# Shaping a nanobody against a Bacteroidota acylphosphatase

The target is an acylphosphatase from Bacteroidota, possibly one domain of a longer protein. The site combines a helical surface, bearing both acidic and nonpolar side chains, with neighbouring strands.

Target sequence: MQQTVSIIISGKVQGVFFRQSTKEKALELGLTGKVSNLPDGTVHIVATGSPDALELLSAWCQQGPPKANVFSVTIEKLPLQVFEKFMIDRFK

Starting nanobody: QVQLQESGGGLVQAGGSLRLSCAASGFPFVPLGMGWYRQAPGKEREFVAWIRLLGRTKYADSVKGRFTISRDNAKNTVYLQMNSLKPEDTAVYYCARSDLNNPWEPDYWGQGTQVTVSS

A model of the two together, with the target as the first chain:
């Protein structure tokens, strides 16, 4: 059964390779979706896949890439969204 | 600091219902796994119910069909709805945090709430 979640990560999380590392982890886990930097300094992920894979991605976000310093990870369920791949999204 | 605070215990007649709550605060992240455990006087603490971050659950056979665990991640709170209560459900009920796949070794415990079921 597939689900879609929103994950917001705060801390020293921009400019530390977070988006690229997220894409690599998501592909490893078989997830689709997107990751972007938000203007408030957070990283935002929207991901679709199995609950098990989404939980593993959320757990990984607590550490992030080596240069990150993660303060919080917030996860919410969303209505199901379909993505063709996992991509780094453009900053709005 | 980190706290797990149980509430909702009390005295209830057999056949009755109670709803326990466990509010988590001070954790840097929403717990990946949360569970309820109970300990009757003179007995070892035993597993009751457990829930993962996105809602997968596990129950002890003795409570299956009568108890329902749920969570609200926005409120960082876990609930135990206990229906069709029996005198043998009398115990102190503890909320505890675990990782995703190990309900058997929780790493943080609440202080407990008493549930007493009279015949």
């Amino acid at each position: 059964m597939q689900q879609t979640v929103s994950i917001i990560i705060s801390g020293k999380v921009q400019g530390v390779f977070f988006r690229q590392s997220t894409k690599e982890k998501a592909l490893e886990l078989g997830l689709t979706g997107k990751v972007s930097n938000l203007p408030d300094g957070t990283v935002h992920i929207v991901a679709t896949g199995s609950p098990d894979a989404l939980e593993l991605l959320s757990a990984w976000c607590q550490q992030g890439p080596p240069k990150a310093n993660v303060f919080s990870v917030t996860i919410e369920k969303l209505p199901l969204q379909v993505f063709e791949k996992f991509m780094i999204d453009r900053f709005k | 600091q980190v706290q797990l605070q149980e509430s909702g215990g009390g005295l209830v007649q057999a056949g009755g219902s109670l709803r326990l709550s466990c509010a988590a605060s001070g954790f840097p992240f929403v717990p990946l796994g949360m569970g309820w455990y109970r300990q009757a006087p003179g007995k070892e603490r035993e597993f009751v119910a457990w829930i993962r971050l996105l809602g997968r659950t596990k129950y002890a056979d003795s409570v299956k069909g009568r108890f329902t665990i749920s969570r609200d991640n926005a409120k960082n709170t876990v609930y135990l709805q206990m229906n069709s209560l029996k005198p043998e459900d009398t115990a102190v009920y503890y909320c505890a945090r675990s990782d995703l796949n190990n309900p058997w070794e929780p790493d943080y415990w609440g202080q407990g709430t008493q549930v007493t079921v009279s015949s």

All structures and effects on binding described here are computed rather than measured. Each design mutates the incumbent, the best design so far. Numbering runs sequentially along each chain, not by an antibody scheme, and residues belong to the binder unless labelled as the target's.

## CDR2 and its neighbours at the acidic helix

What does R52→L + L53→Y do? In CDR2, R52 forms salt bridges with target D52 and E55. L53 rests against target E55 and I75, with a backbone hydrogen bond to that glutamate.

Result: The design ranks far worse, and the model cannot place it reliably. Leucine cannot pair with the two acids, a likely cost, though the bulkier tyrosine may contribute.

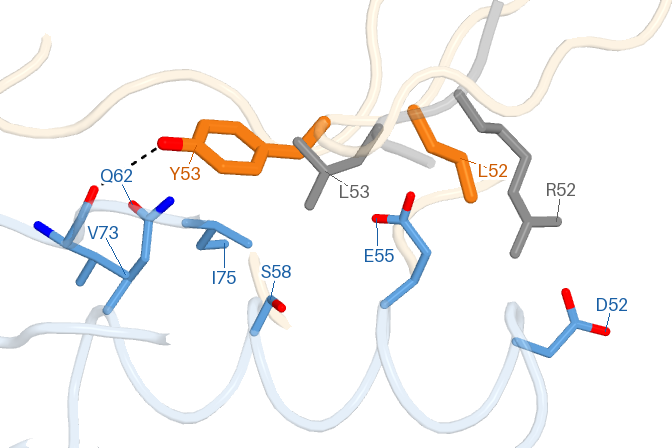
R52→L + L53→Y near target D52, E55 and I75, with old side chains gray, new ones orange and target residues blue. In every panel, a dashed line is a polar contact in that particular model; only those that persist from model to model count as bonds in the text.

How does L54→F + G55→E fare? L54 nestles among target V5, P51, L54, E55 and K77, and its backbone hydrogen-bonds to target E55, which G55 only grazes.

Result: By the model, it is far less likely to bind, and its position is uncertain. A side chain replacing glycine may strain the loop, especially an acid near another acid, and the ring may fit less well than leucine.

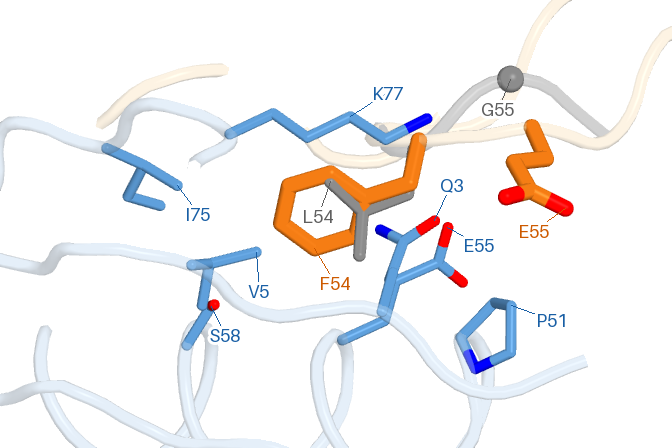
L54→F + G55→E beside target V5, P51, E55 and K77.

What follows from P28→N + F29→H + L54→V + R56→K? In CDR1, P28 brushes target F71 and S72, while F29 lies against target Q62, V70, S72 and V73. L54 sits between helix and strands, and R56 pairs with target D52.

Result: The combination heavily underperforms in silico, with no dependable pose. Histidine and valine may give up nonpolar contact, but the four effects cannot be separated.

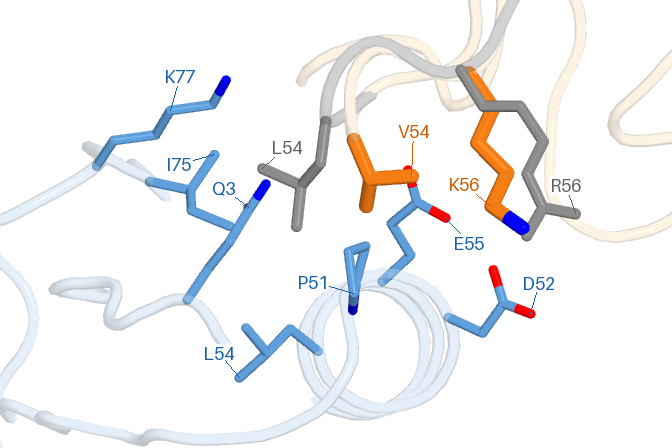
L54→V + R56→K laid onto the incumbent's pose, near target P51, D52 and E55.

Where does R52→N + L53→I rank? These mutations replace the arginine bridging target D52 and E55 and the leucine touching target E55 and I75.

Result: It ranks far worse and finds no convincing placement. Isoleucine stays hydrophobic, so suspicion falls mainly on the short, neutral asparagine, although neither is tested alone.

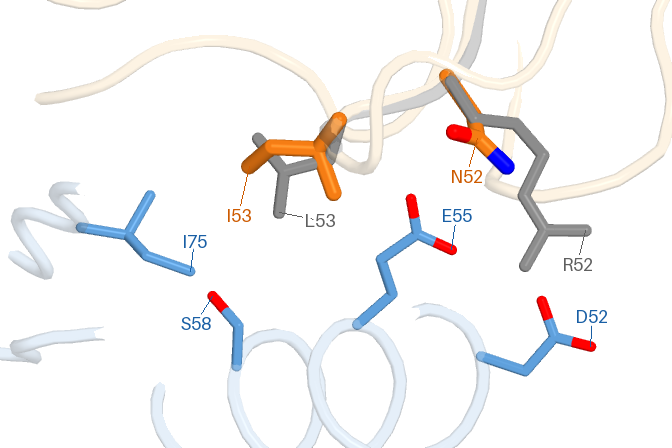
R52→N + L53→I overlaid on the incumbent's pose, with target D52, E55 and I75.

What happens with R52→L + R56→E? Both arginines form salt bridges to target D52, and R52 also reaches target E55.

Result: The pair is predicted to be very harmful, leaving the complex unresolved. Removing two positive charges and adding a negative one probably suits this acidic patch poorly.

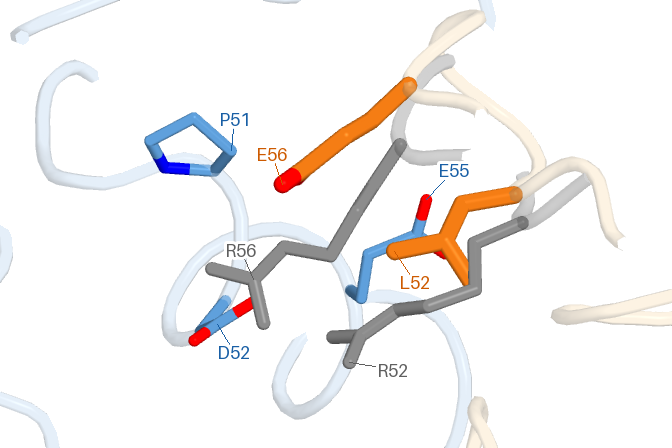
R52→L + R56→E beside target P51, D52 and E55.

How does the model judge R52→Y + G55→H? R52 pairs with target D52 and E55, while G55 makes only glancing contact with the latter.

Result: This design is far inferior by the score, and no trustworthy pose emerges. Tyrosine lacks arginine's charge, and histidine may crowd the loop where glycine fits.

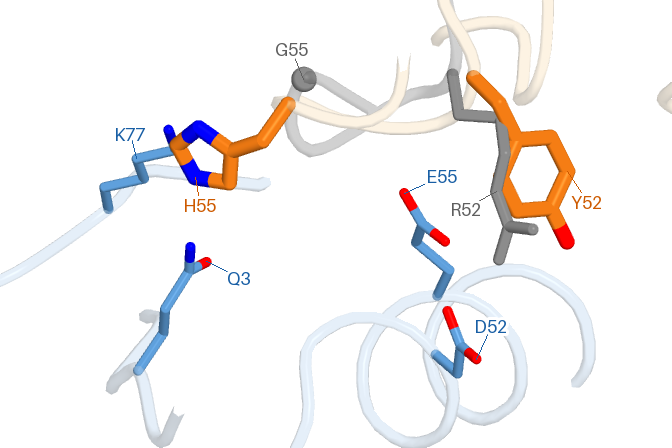
R52→Y + G55→H superimposed on the incumbent's pose, near target D52, E55 and K77.

## Packing along the helix and strands

What comes of L54→F + N101→S + N102→R + E105→T? L54 occupies the patch around target V5, P51 and L54. The three CDR3 residues have no lasting contact with the target.

Result: The design underperforms in silico. F54 touches target V5, L54, E55, I75 and K77, with a backbone hydrogen bond to the lysine. V30 and L100 gain contact with target Q62, but F29 loses target V70, S72 and V73. That loss may outweigh the gains, though no single mutation can be blamed. Since F54 has a defined pose here, G55→E may explain part of the earlier, larger drop.

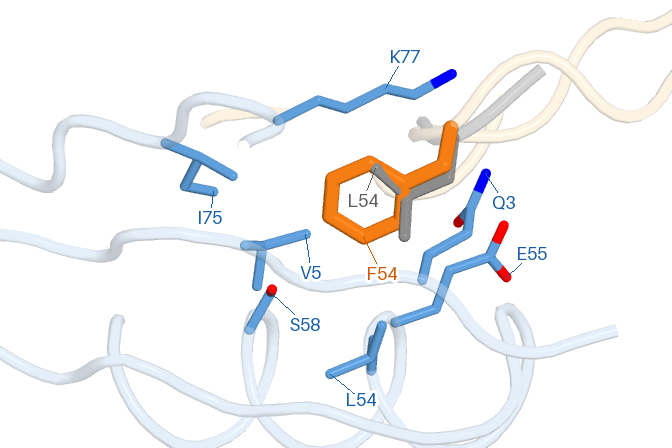
L54→F among target V5, L54, E55, I75 and K77.

What is the effect of L53→V + L54→Y? Both leucines hydrogen-bond through their backbones to target E55. L53 also touches target I75, and L54 reaches target V5 and P51.

Result: Binding is far less likely, by the model, which settles on no clear arrangement. Shortening one side chain and enlarging the next plausibly spoils the loop's fit.

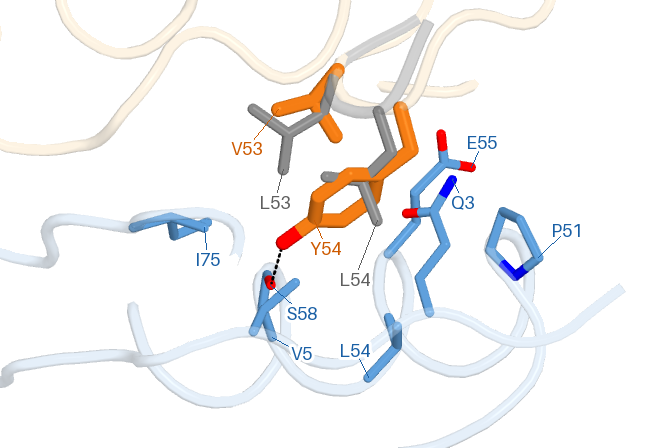
L53→V + L54→Y near target V5, P51, E55 and I75.

How does P28→I + L54→W compare? P28 skims target F71 and S72, while L54 is tucked against target V5, P51, L54, E55 and K77.

Result: It ranks far worse, without a reliable pose. Tryptophan may be too large for the space leucine fills, and the proline's share is unknown.

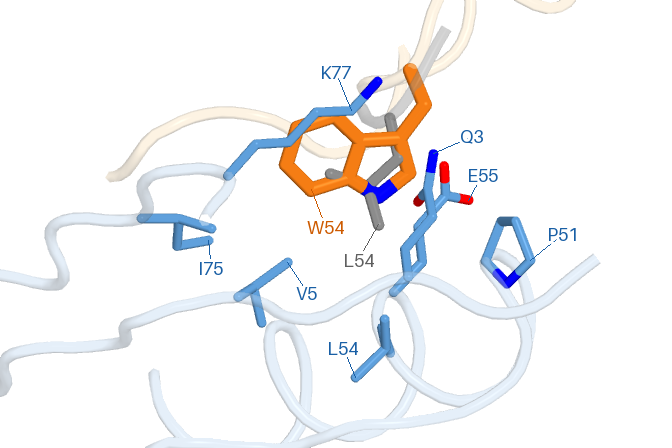
L54→W with target V5, P51, L54 and K77.

What about L54→G + R56→Q? L54 packs between the target's helix and strands, and R56 forms a salt bridge to target D52.

Result: The score rates this design far inferior, and its placement is unclear. Glycine removes the packing side chain and loosens the backbone, which may matter more than the lost charge.

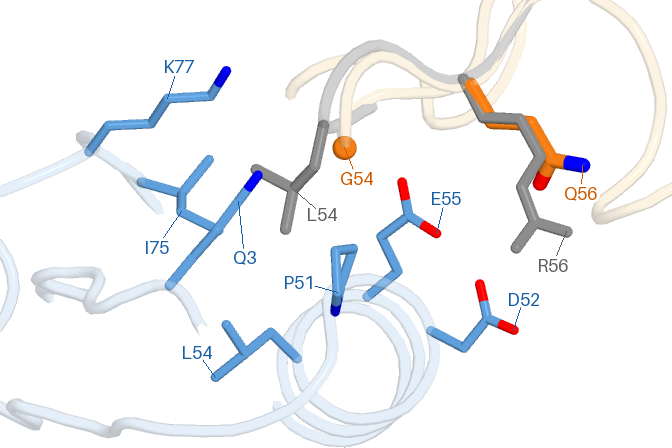
L54→G + R56→Q laid onto the incumbent's pose, beside target P51, D52 and L54.

What does G55→N + L100→E bring? G55 lightly touches target E55, and L100 in CDR3 leans on target E55 and L56.

Result: These mutations are predicted to be strongly harmful, with no credible complex. Glutamate probably trades nonpolar contact for repulsion near target E55, and losing glycine may add strain.

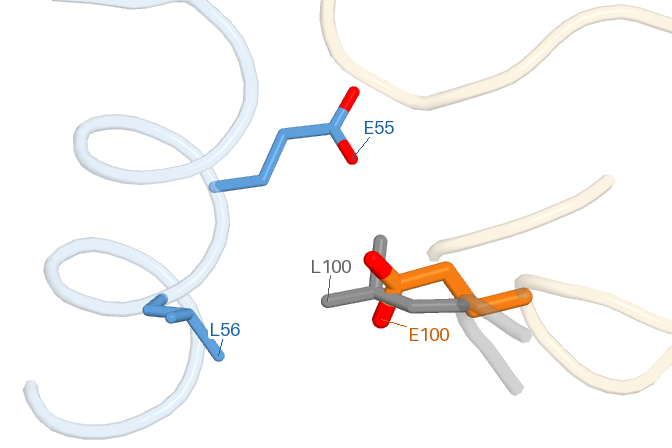
L100→E next to target E55 and L56.

How does L32→F + R56→K turn out? L32 in CDR1 sits against target A59, while R56 pairs with target D52.

Result: It underperforms by a wide margin in silico and has no settled pose, so the starting nanobody remains the incumbent. The ring may be too bulky against the helix, although lysine's shorter reach could also matter.

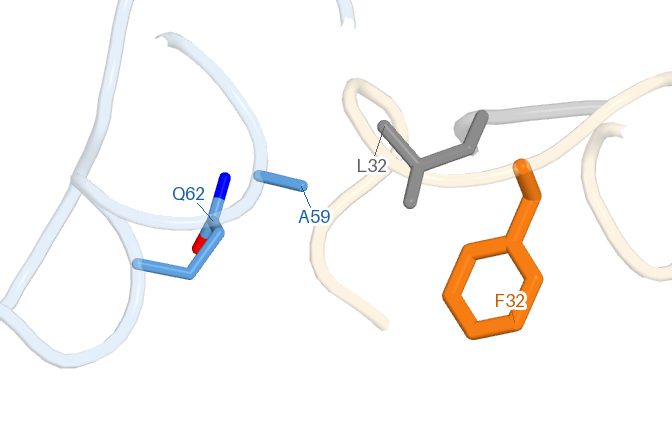
L32→F near target A59 and Q62.

## CDR3 and CDR1 around the site

What happens with P103→L + E105→T? Neither CDR3 residue is in steady contact with the target.

Result: The design ranks better and becomes the incumbent. L103 now lies against target D52 and L56, while T105 makes no lasting contact. The pose shifts: V30 gains a backbone hydrogen bond to target Q62, L32 meets target E55, and L54 meets target I75. F29 loses target Q62, V70 and S72. The new leucine contact is a plausible cause, but removing a negative charge near an acidic site may also help.

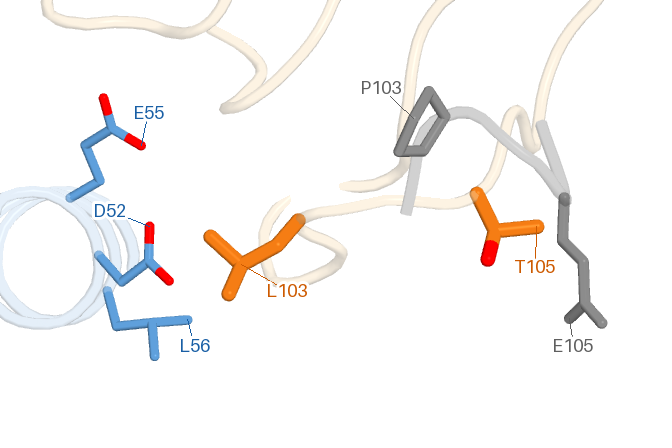
P103→L + E105→T near target D52, E55 and L56, with the old binder laid onto the new pose.

Where does P28→R + L32→I lead? In this incumbent, P28 has no persistent contact, and L32 touches target E55 and A59.

Result: The design is more likely to bind, by the model, and both mutations carry forward. R28 hydrogen-bonds to the backbone of target V70 and F71 and rests on the latter. I32 keeps the leucine's contacts and adds target L56. F29 picks up target Q62, V70 and F71, while R56 loses its salt bridge to target D52. A better-seated CDR1 probably explains the gain, with credit undivided between the mutations.

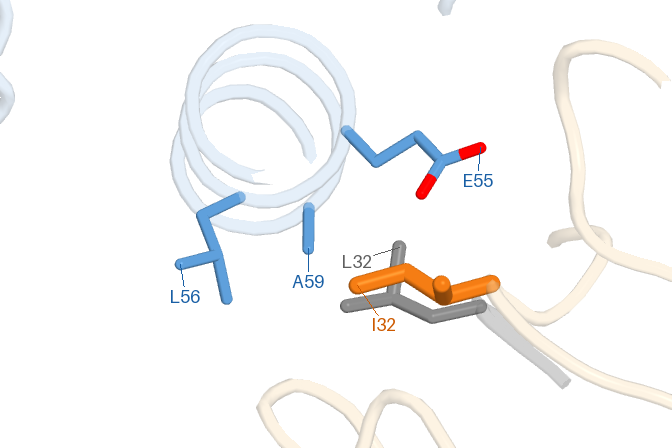
L32→I against target E55, L56 and A59.

What does S98→A + D99→G + N102→R + D107→A do? None of these CDR3 residues consistently touches the target.

Result: This design outperforms the incumbent in silico and replaces it. The new residues make no steady contact either, and R28 loses its hydrogen bond to target F71, so contacts do not explain the gain. A more positive loop may suit the acidic site, or its shape may change.

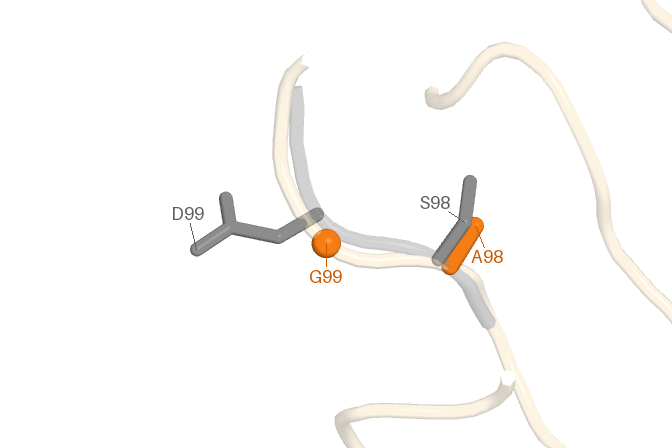
S98→A + D99→G, with no target residue close enough to draw.

How does R28→V + R52→K + L100→N + L103→Y fare? R28 hydrogen-bonds to the backbone of target V70, and R52 bridges target D52 and E55. L100 now rests on target A59 and Q63, and L103 on target D52 and L56.

Result: It is far inferior by the score and cannot be placed with confidence, so the incumbent stays. Valine cannot make arginine's side-chain hydrogen bonds, lysine may span two acids less well, and both leucine contacts are altered. Any of these could contribute.

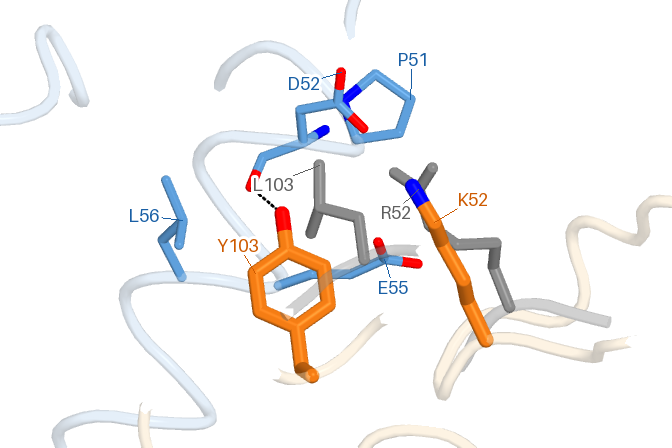
R52→K + L103→Y beside target D52, E55 and L56.

## The whole interface

The best design carries P28→R + L32→I + S98→A + D99→G + N102→R + P103→L + E105→T + D107→A. It ranks far better than the start, and its interface is predicted with confidence.

Final sequence: QVQLQESGGGLVQAGGSLRLSCAASGFRFVPIGMGWYRQAPGKEREFVAWIRLLGRTKYADSVKGRFTISRDNAKNTVYLQMNSLKPEDTAVYYCARAGLNRLWTPAYWGQGTQVTVSS

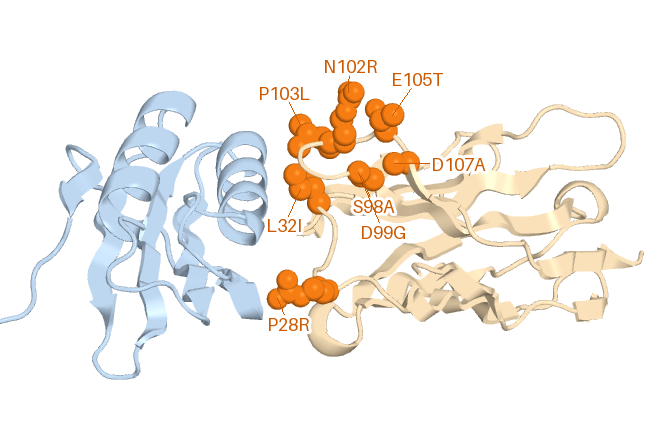
The final complex, with the target pale blue, the binder pale orange and side chains that differ from the start as orange spheres.

The predictions favor keeping the CDR2 core: arginine at 52 for target D52 and E55, leucines at 53 and 54 for packing and backbone hydrogen bonds, and glycine at 55. R56 is retained, though its salt bridge appears dispensable.

Around that core, they favor medium aliphatic side chains at 32, 100 and 103, along the helix bearing target L56 and A59. In CDR1, R28 bonds to the backbone of target V70, the F29 ring covers that strand, and the V30 backbone engages target Q62. A less acidic CDR3 also accompanies better ranks.

The predictions argue against acids facing the acidic helix, aromatic rings at 32, 53 or 54, a smaller residue at 54, and replacing R52 or G55. Because every design combines mutations, these preferences for individual positions remain inferences.